# Varying a minibinder against Escherichia coli IbaG

The target is the acid stress protein IbaG: MENNEIQSVLMNALSLQEVHVSGDGSHFQVIAVGELFDGMSRVKKQQTVYGPLMEYIADNRIHAVSIKAYTPAEWARDRKLNGF

The starting binder has 91 residues: SNFDLTGMEPIEMMHPAKVILLQAFGGETEAEKSLVRLLKQLIEHPLLRPYKGLLKEMLRILQKYIRGEAPANEAAERMWEKIEKIADAVQ

In silico complex, binder last:
């Protein structure tokens, strides 16, 4: 699965402001930025982003994914630490 | 059934553990049983020996939750904290 395909799946399924995907076609790293994360626990943020990806994980089109989820306010503060 | 961990590096074992953890706390009842089984396998895995204590604590938290003795949010957050600690250490 390509990085831009994962980005599109997440942007189409969730109300996100930004999605950044890196990876080698099998193992991916996702940064998701959205106001919807406000007030969510860490586990709830993970569940929210994993949800749209579960069919691709089940089909082995995504072998591994790591997710960081931010509100836009959190992202504005922390983007430098993530190399943006 | 048991998970096939053959040939996996420690970081690779953490990915299915994370997925099953999220499913278990997402209301998938069979995922709770699967997570218990996976944690028991990981606790005894030679490559994860330095993390045996953290894995045992995760199993204790999960079993307490399954017995109705802890809130789901608290159990999930405590377990996620520990699995992330292991994943960071073996990365």
């Amino acid at each position: 699965m390509e990085n831009n395909e994962i980005q599109s799946v997440l942007m189409n399924a969730l109300s996100l402001q930004e999605v950044h995907v890196s990876g080698d076609g099998s193992h991916f790293q996702v940064i998701a930025v959205g106001e919807l994360f406000d007030g969510m626990s860490r586990v709830k943020k993970q569940q929210t982003v994993y949800g749209p990806l579960m069919e691709y994980i089940a089909d082995n089109r995504i072998h591994a994914v790591s997710i960081k989820a931010y509100t836009p306010a959190e992202w504005a503060r922390d983007r430098k630490l993530n190399g943006f | 059934s048991n998970f096939d961990l053959t040939g996996m590096e420690p970081i690779e074992m953490m990915h299915p553990a994370k997925v099953i953890l999220l499913q278990a706390f997402g209301g998938e009842t069979e995922a709770e049983k699967s997570l218990v089984r996976l944690l028991k396998q990981l606790i005894e895995h030679p490559l994860l020996r330095p993390y045996k204590g953290l894995l045992k604590e995760m199993l204790r938290i999960l079993q307490k939750y399954i017995r109705g003795e802890a809130p789901a949010n608290e159990a999930a957050e405590r377990m996620w904290e520990k699995i992330e600690k292991i994943a960071d250490a073996v990365q």

The site on IbaG includes helix residues Arg42, Val43, Gln46, Gln47, Tyr50, Met54 and Ile57, strand residues His27, Ala64, Val65 and Ser66, and loop residues Ser41 and His63. The binder meets it with helices 1 and 4. All structures and binding effects here, however plausible, are computed predictions rather than measurements.

Each candidate is made from, and compared with, the current lead, meaning the best design so far. Residues below belong to the binder unless assigned to the target.

## 1. L22N, E77V, W80L

Leu22 rests against target Gln46, Gln47 and Tyr50, Glu77 forms a salt bridge with target Arg42, and Trp80 covers target Val43 and Gln46. How do L22N, E77V and W80L alter recognition?

Predicted recognition worsens sharply, and the binder cannot be placed reliably. Shedding nonpolar surface and a charge pair together may be too much.

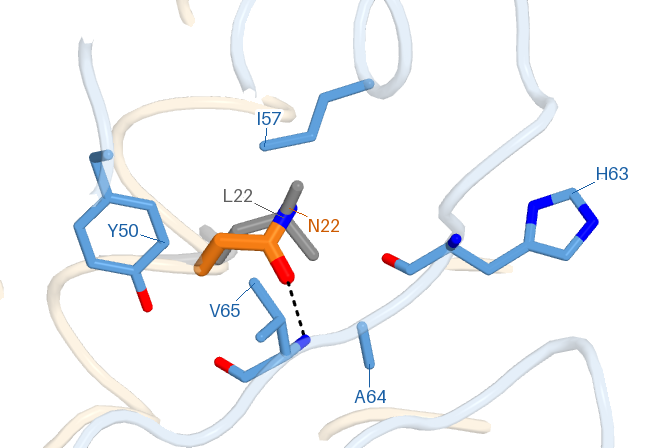
L22N near target Tyr50, Ile57 and His63, with the old binder overlaid on the new pose (old side chain gray, new orange, target blue). The close-ups each come from a single predicted structure, whose polar contacts are dashed; the text follows the consensus of the predictions, so the two can differ.

## 2. L22Q, A76W, E77I

Leu22 lies against target Tyr50, while Ala76 and Glu77 both touch target Val43. Is binding preserved with L22Q, A76W and E77I?

No, it is predicted to fall steeply, with no dependable bound arrangement. Polarity at 22, crowding at 76 and lost hydrogen bonds at 77 could each contribute.

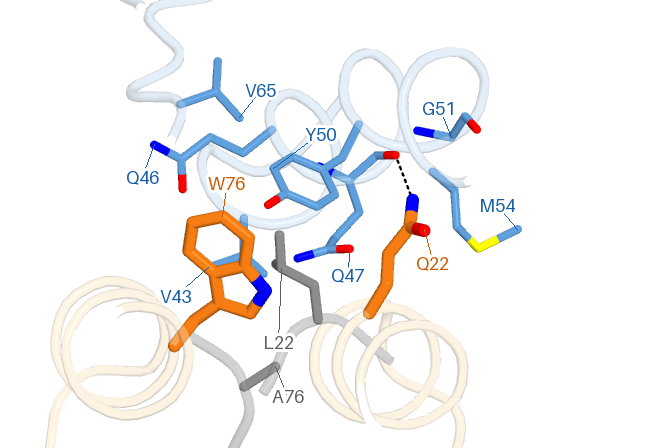
L22Q and A76W with target Val43, Gln46, Gln47 and Tyr50.

## 3. Q23K, A70M

Gln23 leans on target Met54, and Ala70, in a loop, has no lasting target contact. What consequence do Q23K and A70M have?

Computed binding becomes weaker. Lys23 still touches target Met54, and Glu12 and His15 gain contacts, while the Phe25 backbone loses its hydrogen bond to target Gln47. These mixed shifts offer no clear explanation.

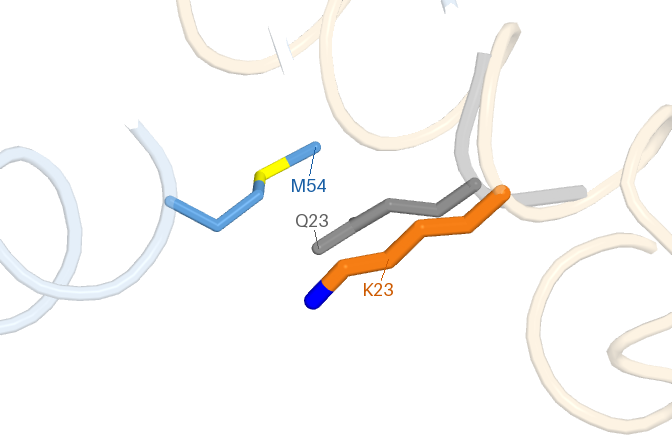
Q23K beside target Met54.

## 4. H15N, W80L

His15 in helix 1 touches target Ala64, and Trp80 in helix 4 meets target Val43 and Gln46. Are H15N and W80L good or bad for binding?

Very bad, by prediction, and no convincing complex emerges. Shrinking a ring side chain on both binding helices may leave too little contact surface.

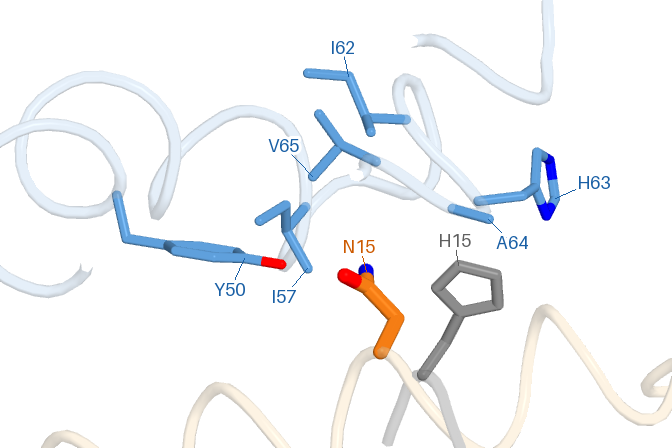
H15N with target Tyr50, His63, Ala64 and Val65.

## 5. H15M, V19T, E77F

His15 meets target Ala64, Val19 meets target Met54, and Glu77 hydrogen-bonds to target Ser41 and the adjoining backbone. True or false: H15M, V19T and E77F affect binding very little?

False; modelled binding deteriorates greatly, leaving the binder's position uncertain. Phenylalanine cannot make glutamate's hydrogen bonds, and threonine brings a hydroxyl to a nonpolar contact, so either may be costly.

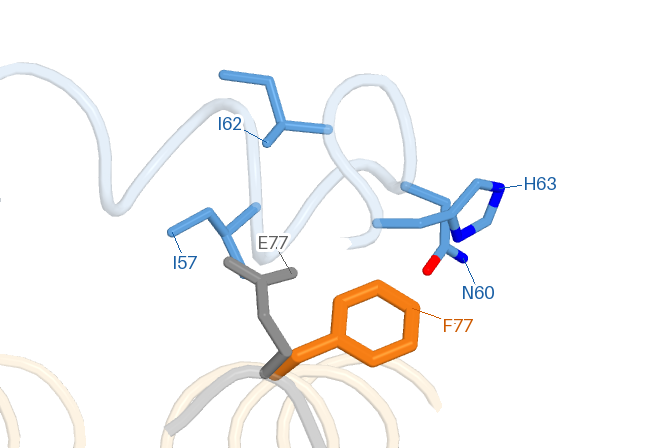
E77F near target Ile57, Asn60 and His63, with the old binder overlaid on the new pose.

## 6. H15I, G26T, E81N

His15 sits on target Ala64, while Gly26 and Glu81 only graze target Gln47 and Arg42, respectively. Where does the H15I, G26T, E81N candidate land relative to the current lead?

Probably below it in predicted binding. Ile15 touches target Ala64 and Val65, and Asn81 hydrogen-bonds to target Arg42. However, Phe25 and Glu77 lose hydrogen bonds, which might offset those gains.

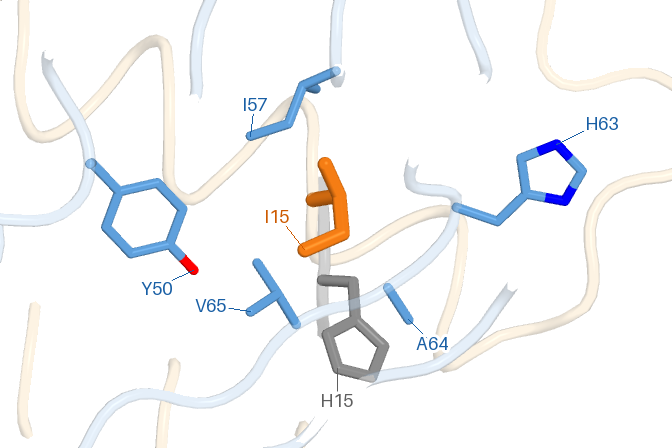
H15I with target Tyr50, Ala64 and Val65.

## 7. L62V, K85E

Neither Leu62 in helix 3 nor Lys85 in helix 4 consistently touches the target. How do L62V and K85E alter recognition?

Recognition is predicted to worsen. The new residues also stay off the target; His15 gains contacts and Phe25 loses its hydrogen bond. The cause is unclear, though internal packing or surface charge could matter.

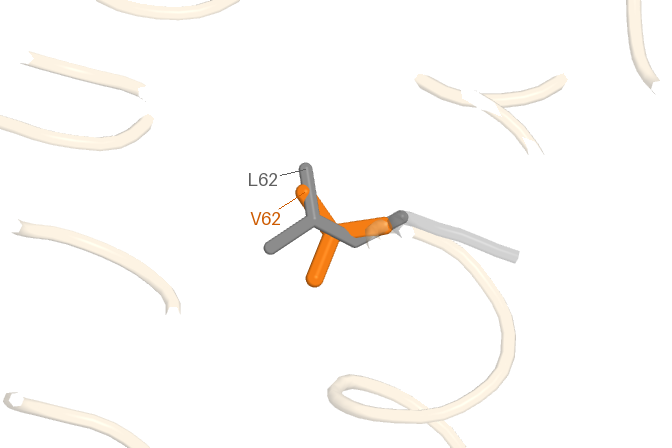
L62V, with no target residue close enough to draw.

## 8. E77W, W80Q

Glu77 pairs with target Arg42, and Trp80 lies over target Val43 and Gln46. Does binding survive E77W and W80Q?

No, the computed loss is large, and no trustworthy pose remains. A bulky ring probably fits poorly at the polar contact, while glutamine offers target Val43 little nonpolar surface.

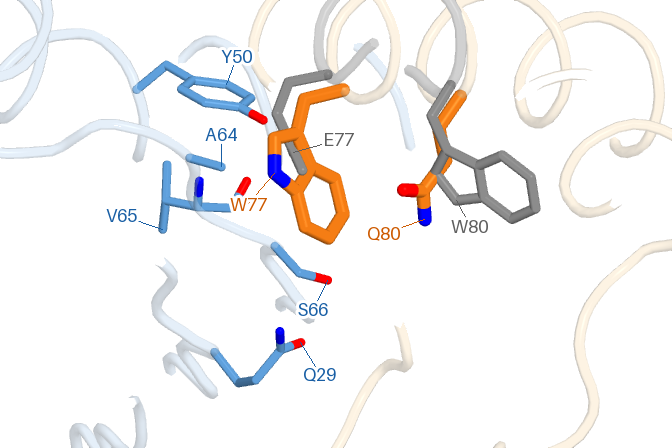
E77W and W80Q near target Tyr50, Ala64 and Ser66, with the old binder overlaid on the new pose.

## 9. I11V, Q23K, G53R

Gln23 touches target Met54, whereas Ile11 in helix 1 and Gly53 in helix 3 have no regular target partner. What do I11V, Q23K and G53R do to binding?

Predicted binding becomes much stronger, and this candidate becomes the current lead. Lys23 keeps the same contact and no new ones appear, so the interface does not explain the gain. Replacing glycine may steady helix 3, but no single change can be credited.

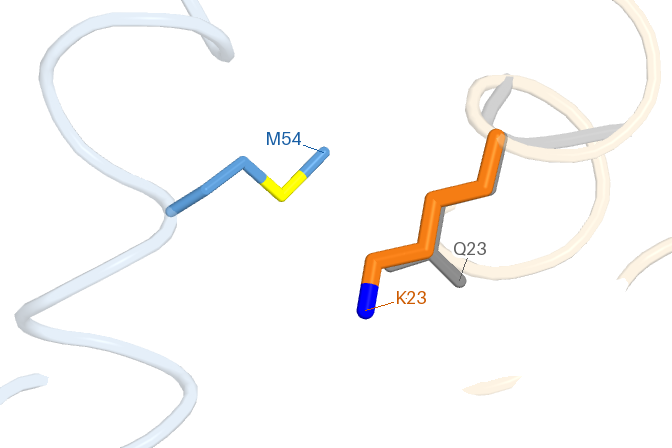
Q23K next to target Met54.

## 10. M14I, Y65H

Met14 in helix 1 and Tyr65 in helix 3 make no persistent target contact. Good or bad for binding: M14I with Y65H?

Good, according to the prediction, and both are carried forward. Neither new residue engages the target, but His15 now reaches target Ile57, perhaps through a small adjustment in how helix 1 sits.

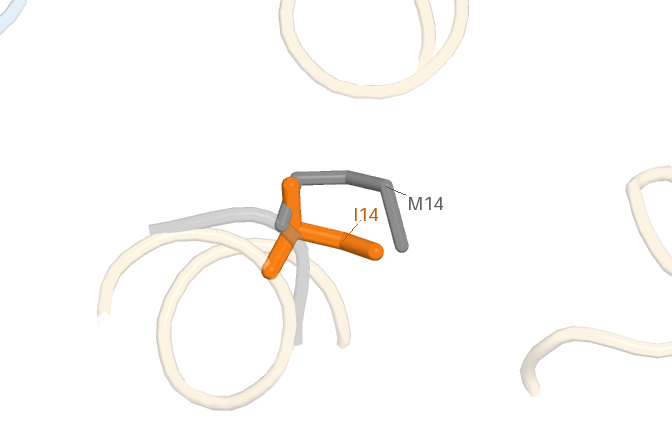
M14I, with no target residue near enough to show.

## 11. P16K, Y51H, A70M

Pro16 in helix 1 and the loop residues Tyr51 and Ala70 lack stable target contacts. True or false: P16K, Y51H and A70M make little difference?

False; modelled binding improves, and all three join the current lead. They remain off the interface, but Glu12 gains a hydrogen bond to target His27 and His15 settles against target Tyr50. Removing proline may let helix 1 take a more suitable shape.

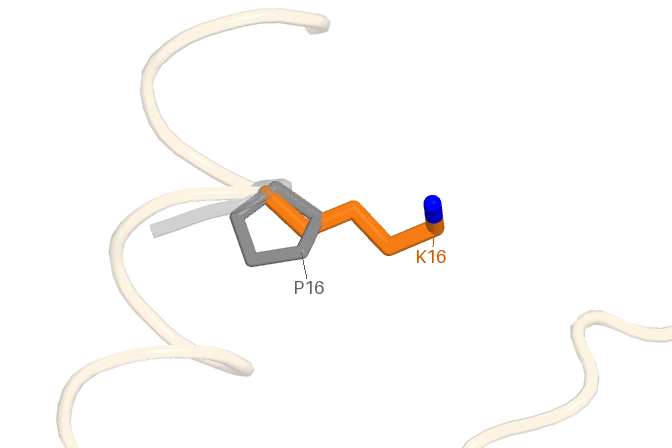
P16K, with no target residue within drawing range.

## 12. H15F, W80L

His15 now nestles among target Tyr50, Ile57, Ala64 and Val65, hydrogen-bonding to that tyrosine and the target backbone at His63 and Val65. Trp80 covers target Arg42, Val43 and Gln46. Where do H15F and W80L place this candidate?

On par in predicted binding, so the current lead stays. Phe15 occupies the same patch, Leu80 keeps tryptophan's partners, and Lys18 hydrogen-bonds to target Gln46. Nonpolar packing by the phenyl ring may compensate for histidine's hydrogen bonds.

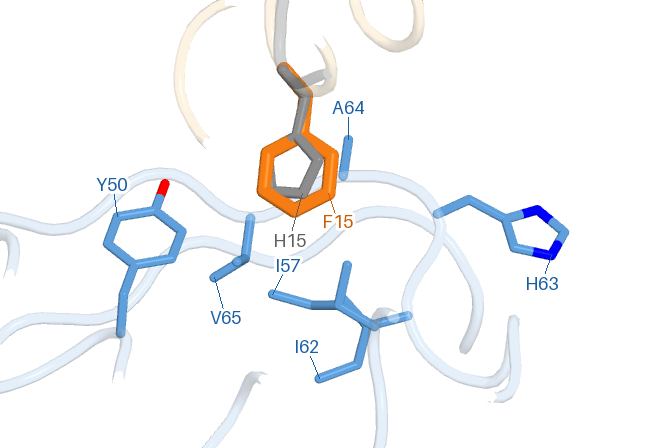
H15F among target Tyr50, Ile57, His63, Ala64 and Val65.

## 13. V19I, E77Q, W80L

Val19 touches target Tyr50, Met54 and Ile57, while Glu77 and Trp80 share target Arg42 and Val43. How do V19I, E77Q and W80L alter recognition?

Computed recognition is about the same, and the changes are not kept. Ile19 retains target Tyr50 and Met54, and Leu80 holds its place, but Gln77 merely brushes target Val43. New hydrogen bonds from Lys18 to target Gln46 and Tyr50 may compensate; the salt bridge appears dispensable here.

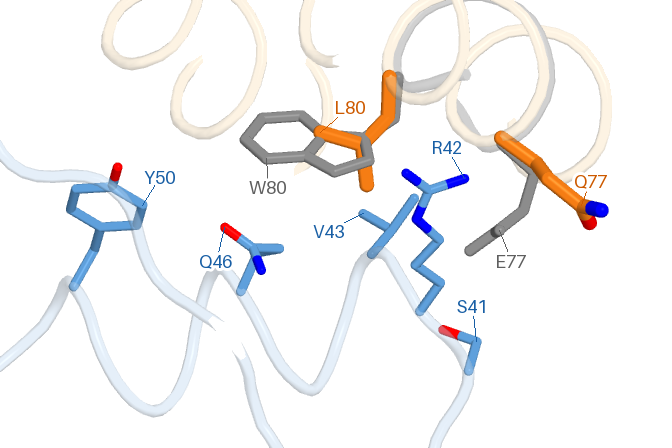
W80L and E77Q with target Ser41, Arg42, Val43 and Gln46.

## 14. H15I, G26Y, E77V

His15 and Glu77 both hydrogen-bond to the target backbone, and Gly26 skims target Gln47. Is binding preserved with H15I, G26Y and E77V?

No, it is expected to drop greatly, and the complex cannot be modelled with confidence. Isoleucine and valine cannot supply those side-chain hydrogen bonds, and tyrosine may crowd the space at 26.

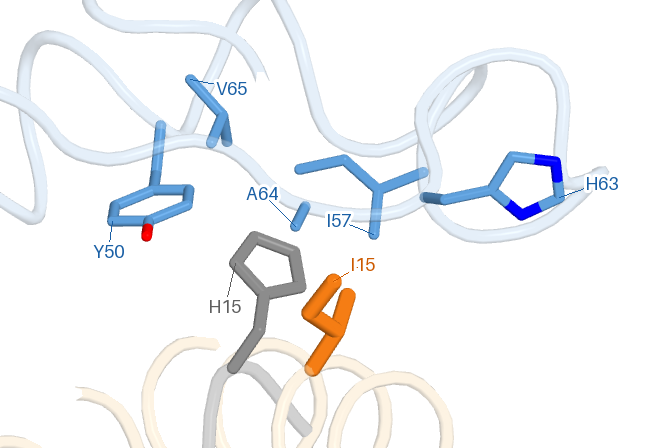
H15I near target Tyr50, Ile57 and Val65.

## 15. K18I, E77H

Lys18 scarcely reaches target Tyr50, while Glu77 engages target Ser41, Arg42 and Val43. What follows from K18I and E77H?

Predicted binding becomes far weaker. Ile18 rests on target Tyr50 and Glu84 pairs with target Arg42, but His77 makes no lasting contact and Ala76 leaves target Val43. Helix 4 may be seated less well, and Ile18 cannot offer lysine's compensating hydrogen bonds.

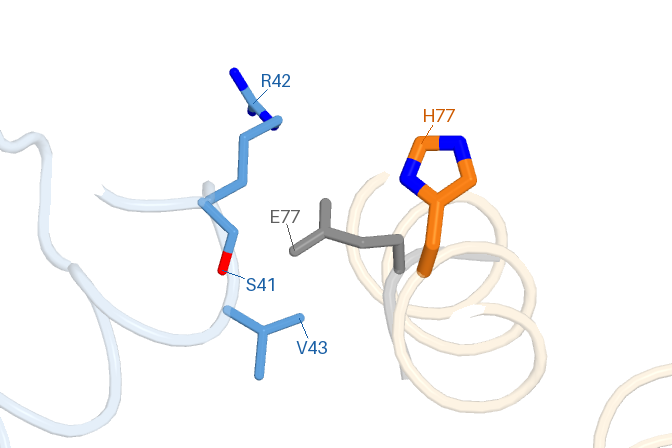
E77H with target Ser41, Arg42 and Val43.

## 16. H15N, L54I, H65Y

His15 spans target Tyr50, Ile57, Ala64 and Val65; the binder's Leu54 and His65 lie off the interface in helix 3. Are H15N, L54I and H65Y good or bad for binding?

Bad, in the computed comparison. Asn15 keeps the hydrogen bonds to the target backbone but packs only against target Ala64, suggesting that the ring's bulk matters. The helix 3 changes could also contribute.

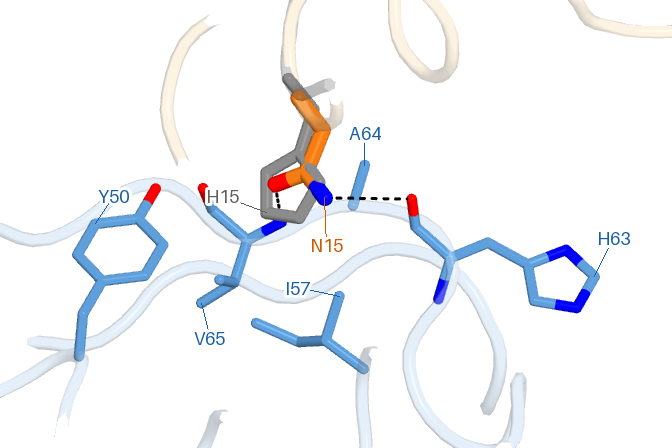
H15N near target Tyr50, Ile57, His63 and Val65.

## 17. H15Y, F25K, A76Y

His15 sits beside target Tyr50, the Phe25 backbone bonds to target Gln47, and Ala76 touches target Val43. True or false: H15Y, F25K and A76Y leave binding much as it is?

False; predicted binding deteriorates severely, with no reliable placement. Tyrosine may be too large at 76 or 15, and losing Phe25 might disturb the binder's own packing.

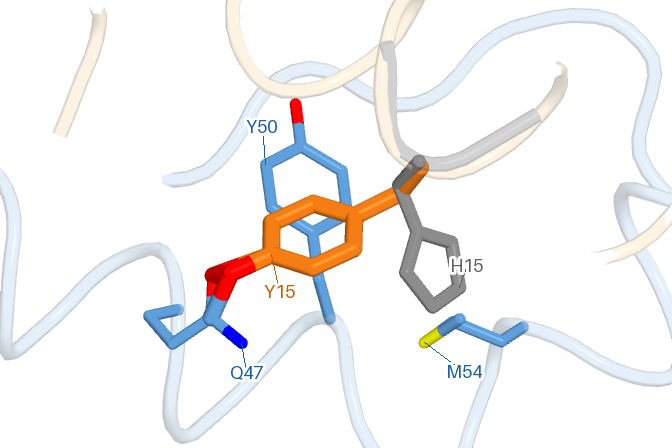
H15Y near target Gln47, Tyr50 and Met54, with the old binder overlaid on the new pose.

## 18. K16L, A31K, W80L

Lys16 in helix 1 and Ala31 in helix 2 have no settled target contact; Trp80 meets target Arg42, Val43 and Gln46. Where does the K16L, A31K, W80L candidate land?

Level with the current lead in modelled binding, so it is not adopted. Leu80 again keeps the same partners. Glu77 loses hydrogen bonds, possibly balanced by new ones from Glu12 to target His63 and from Lys18 to target Gln46.

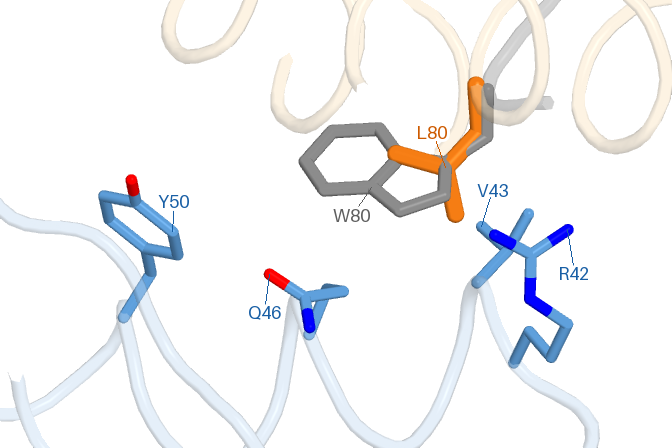
W80L with target Arg42, Val43, Gln46 and Tyr50.

## 19. V11I, H15F

Val11 lightly touches target His27 and Ala64, and His15 bridges target Tyr50 and the nearby strand. How do V11I and H15F alter recognition?

Predicted recognition is essentially unchanged, and the current lead stands. Ile11 stays peripheral, while Phe15 contacts target Tyr50, Ile57, His63, Ala64 and Val65, again suggesting that a phenyl ring suits this patch.

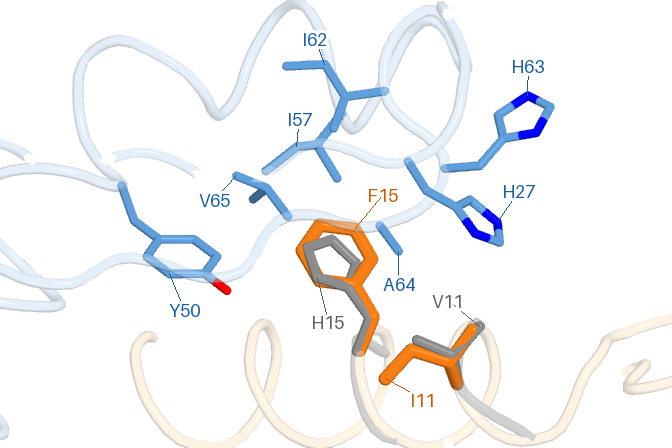
H15F and V11I with target His27, Tyr50, Ile57 and Ala64.

## Which design ranks highest?

Candidate 11 does, with predicted binding far better than the start and a confidently modelled interface. It carries I11V, M14I, P16K, Q23K, Y51H, G53R, Y65H and A70M.

Its sequence is: SNFDLTGMEPVEMIHKAKVILLKAFGGETEAEKSLVRLLKQLIEHPLLRPHKRLLKEMLRILQKHIRGEMPANEAAERMWEKIEKIADAVQ

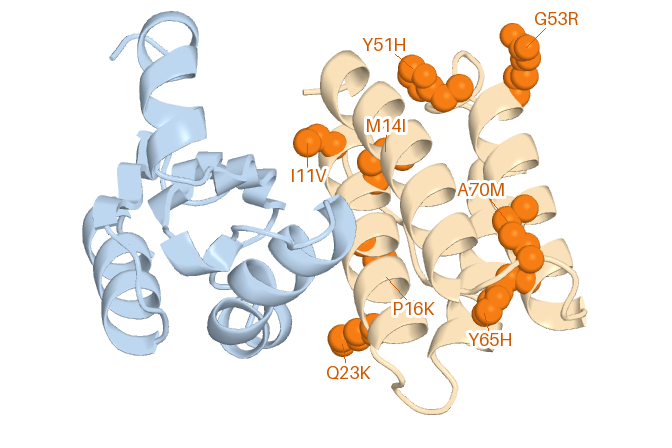
The final complex, with the target pale blue, the binder pale orange and side chains that differ from the start as orange spheres.

## What does IbaG want from a binder?

On helix 1, the predictions favor histidine or phenylalanine at 15, between target Tyr50, Ile57 and the strand at Ala64 and Val65. Nonpolar side chains suit the next turns: valine or isoleucine at 19 against target Met54, and leucine at 22 against target Gln46, Gln47 and Tyr50. Lys23 adds packing, while Glu12 and the backbone at 22 and 25 supply hydrogen bonds.

On helix 4, they favor a small alanine at 76 against target Val43, glutamate at 77 for target Ser41, Arg42 and the neighboring backbone, and tryptophan at 80. Leucine at 80 serves about equally in the final background, and glutamine at 77 is tolerated in one combination.

They disfavor combinations with polar residues at 22, large rings at 76, hydrophobic or aromatic residues at 77, or asparagine at 15, although no change is tested alone. Every predicted gain keeps the central contacts and mostly alters residues outside the interface, which suggests preserving this binding face while varying the structure that supports it.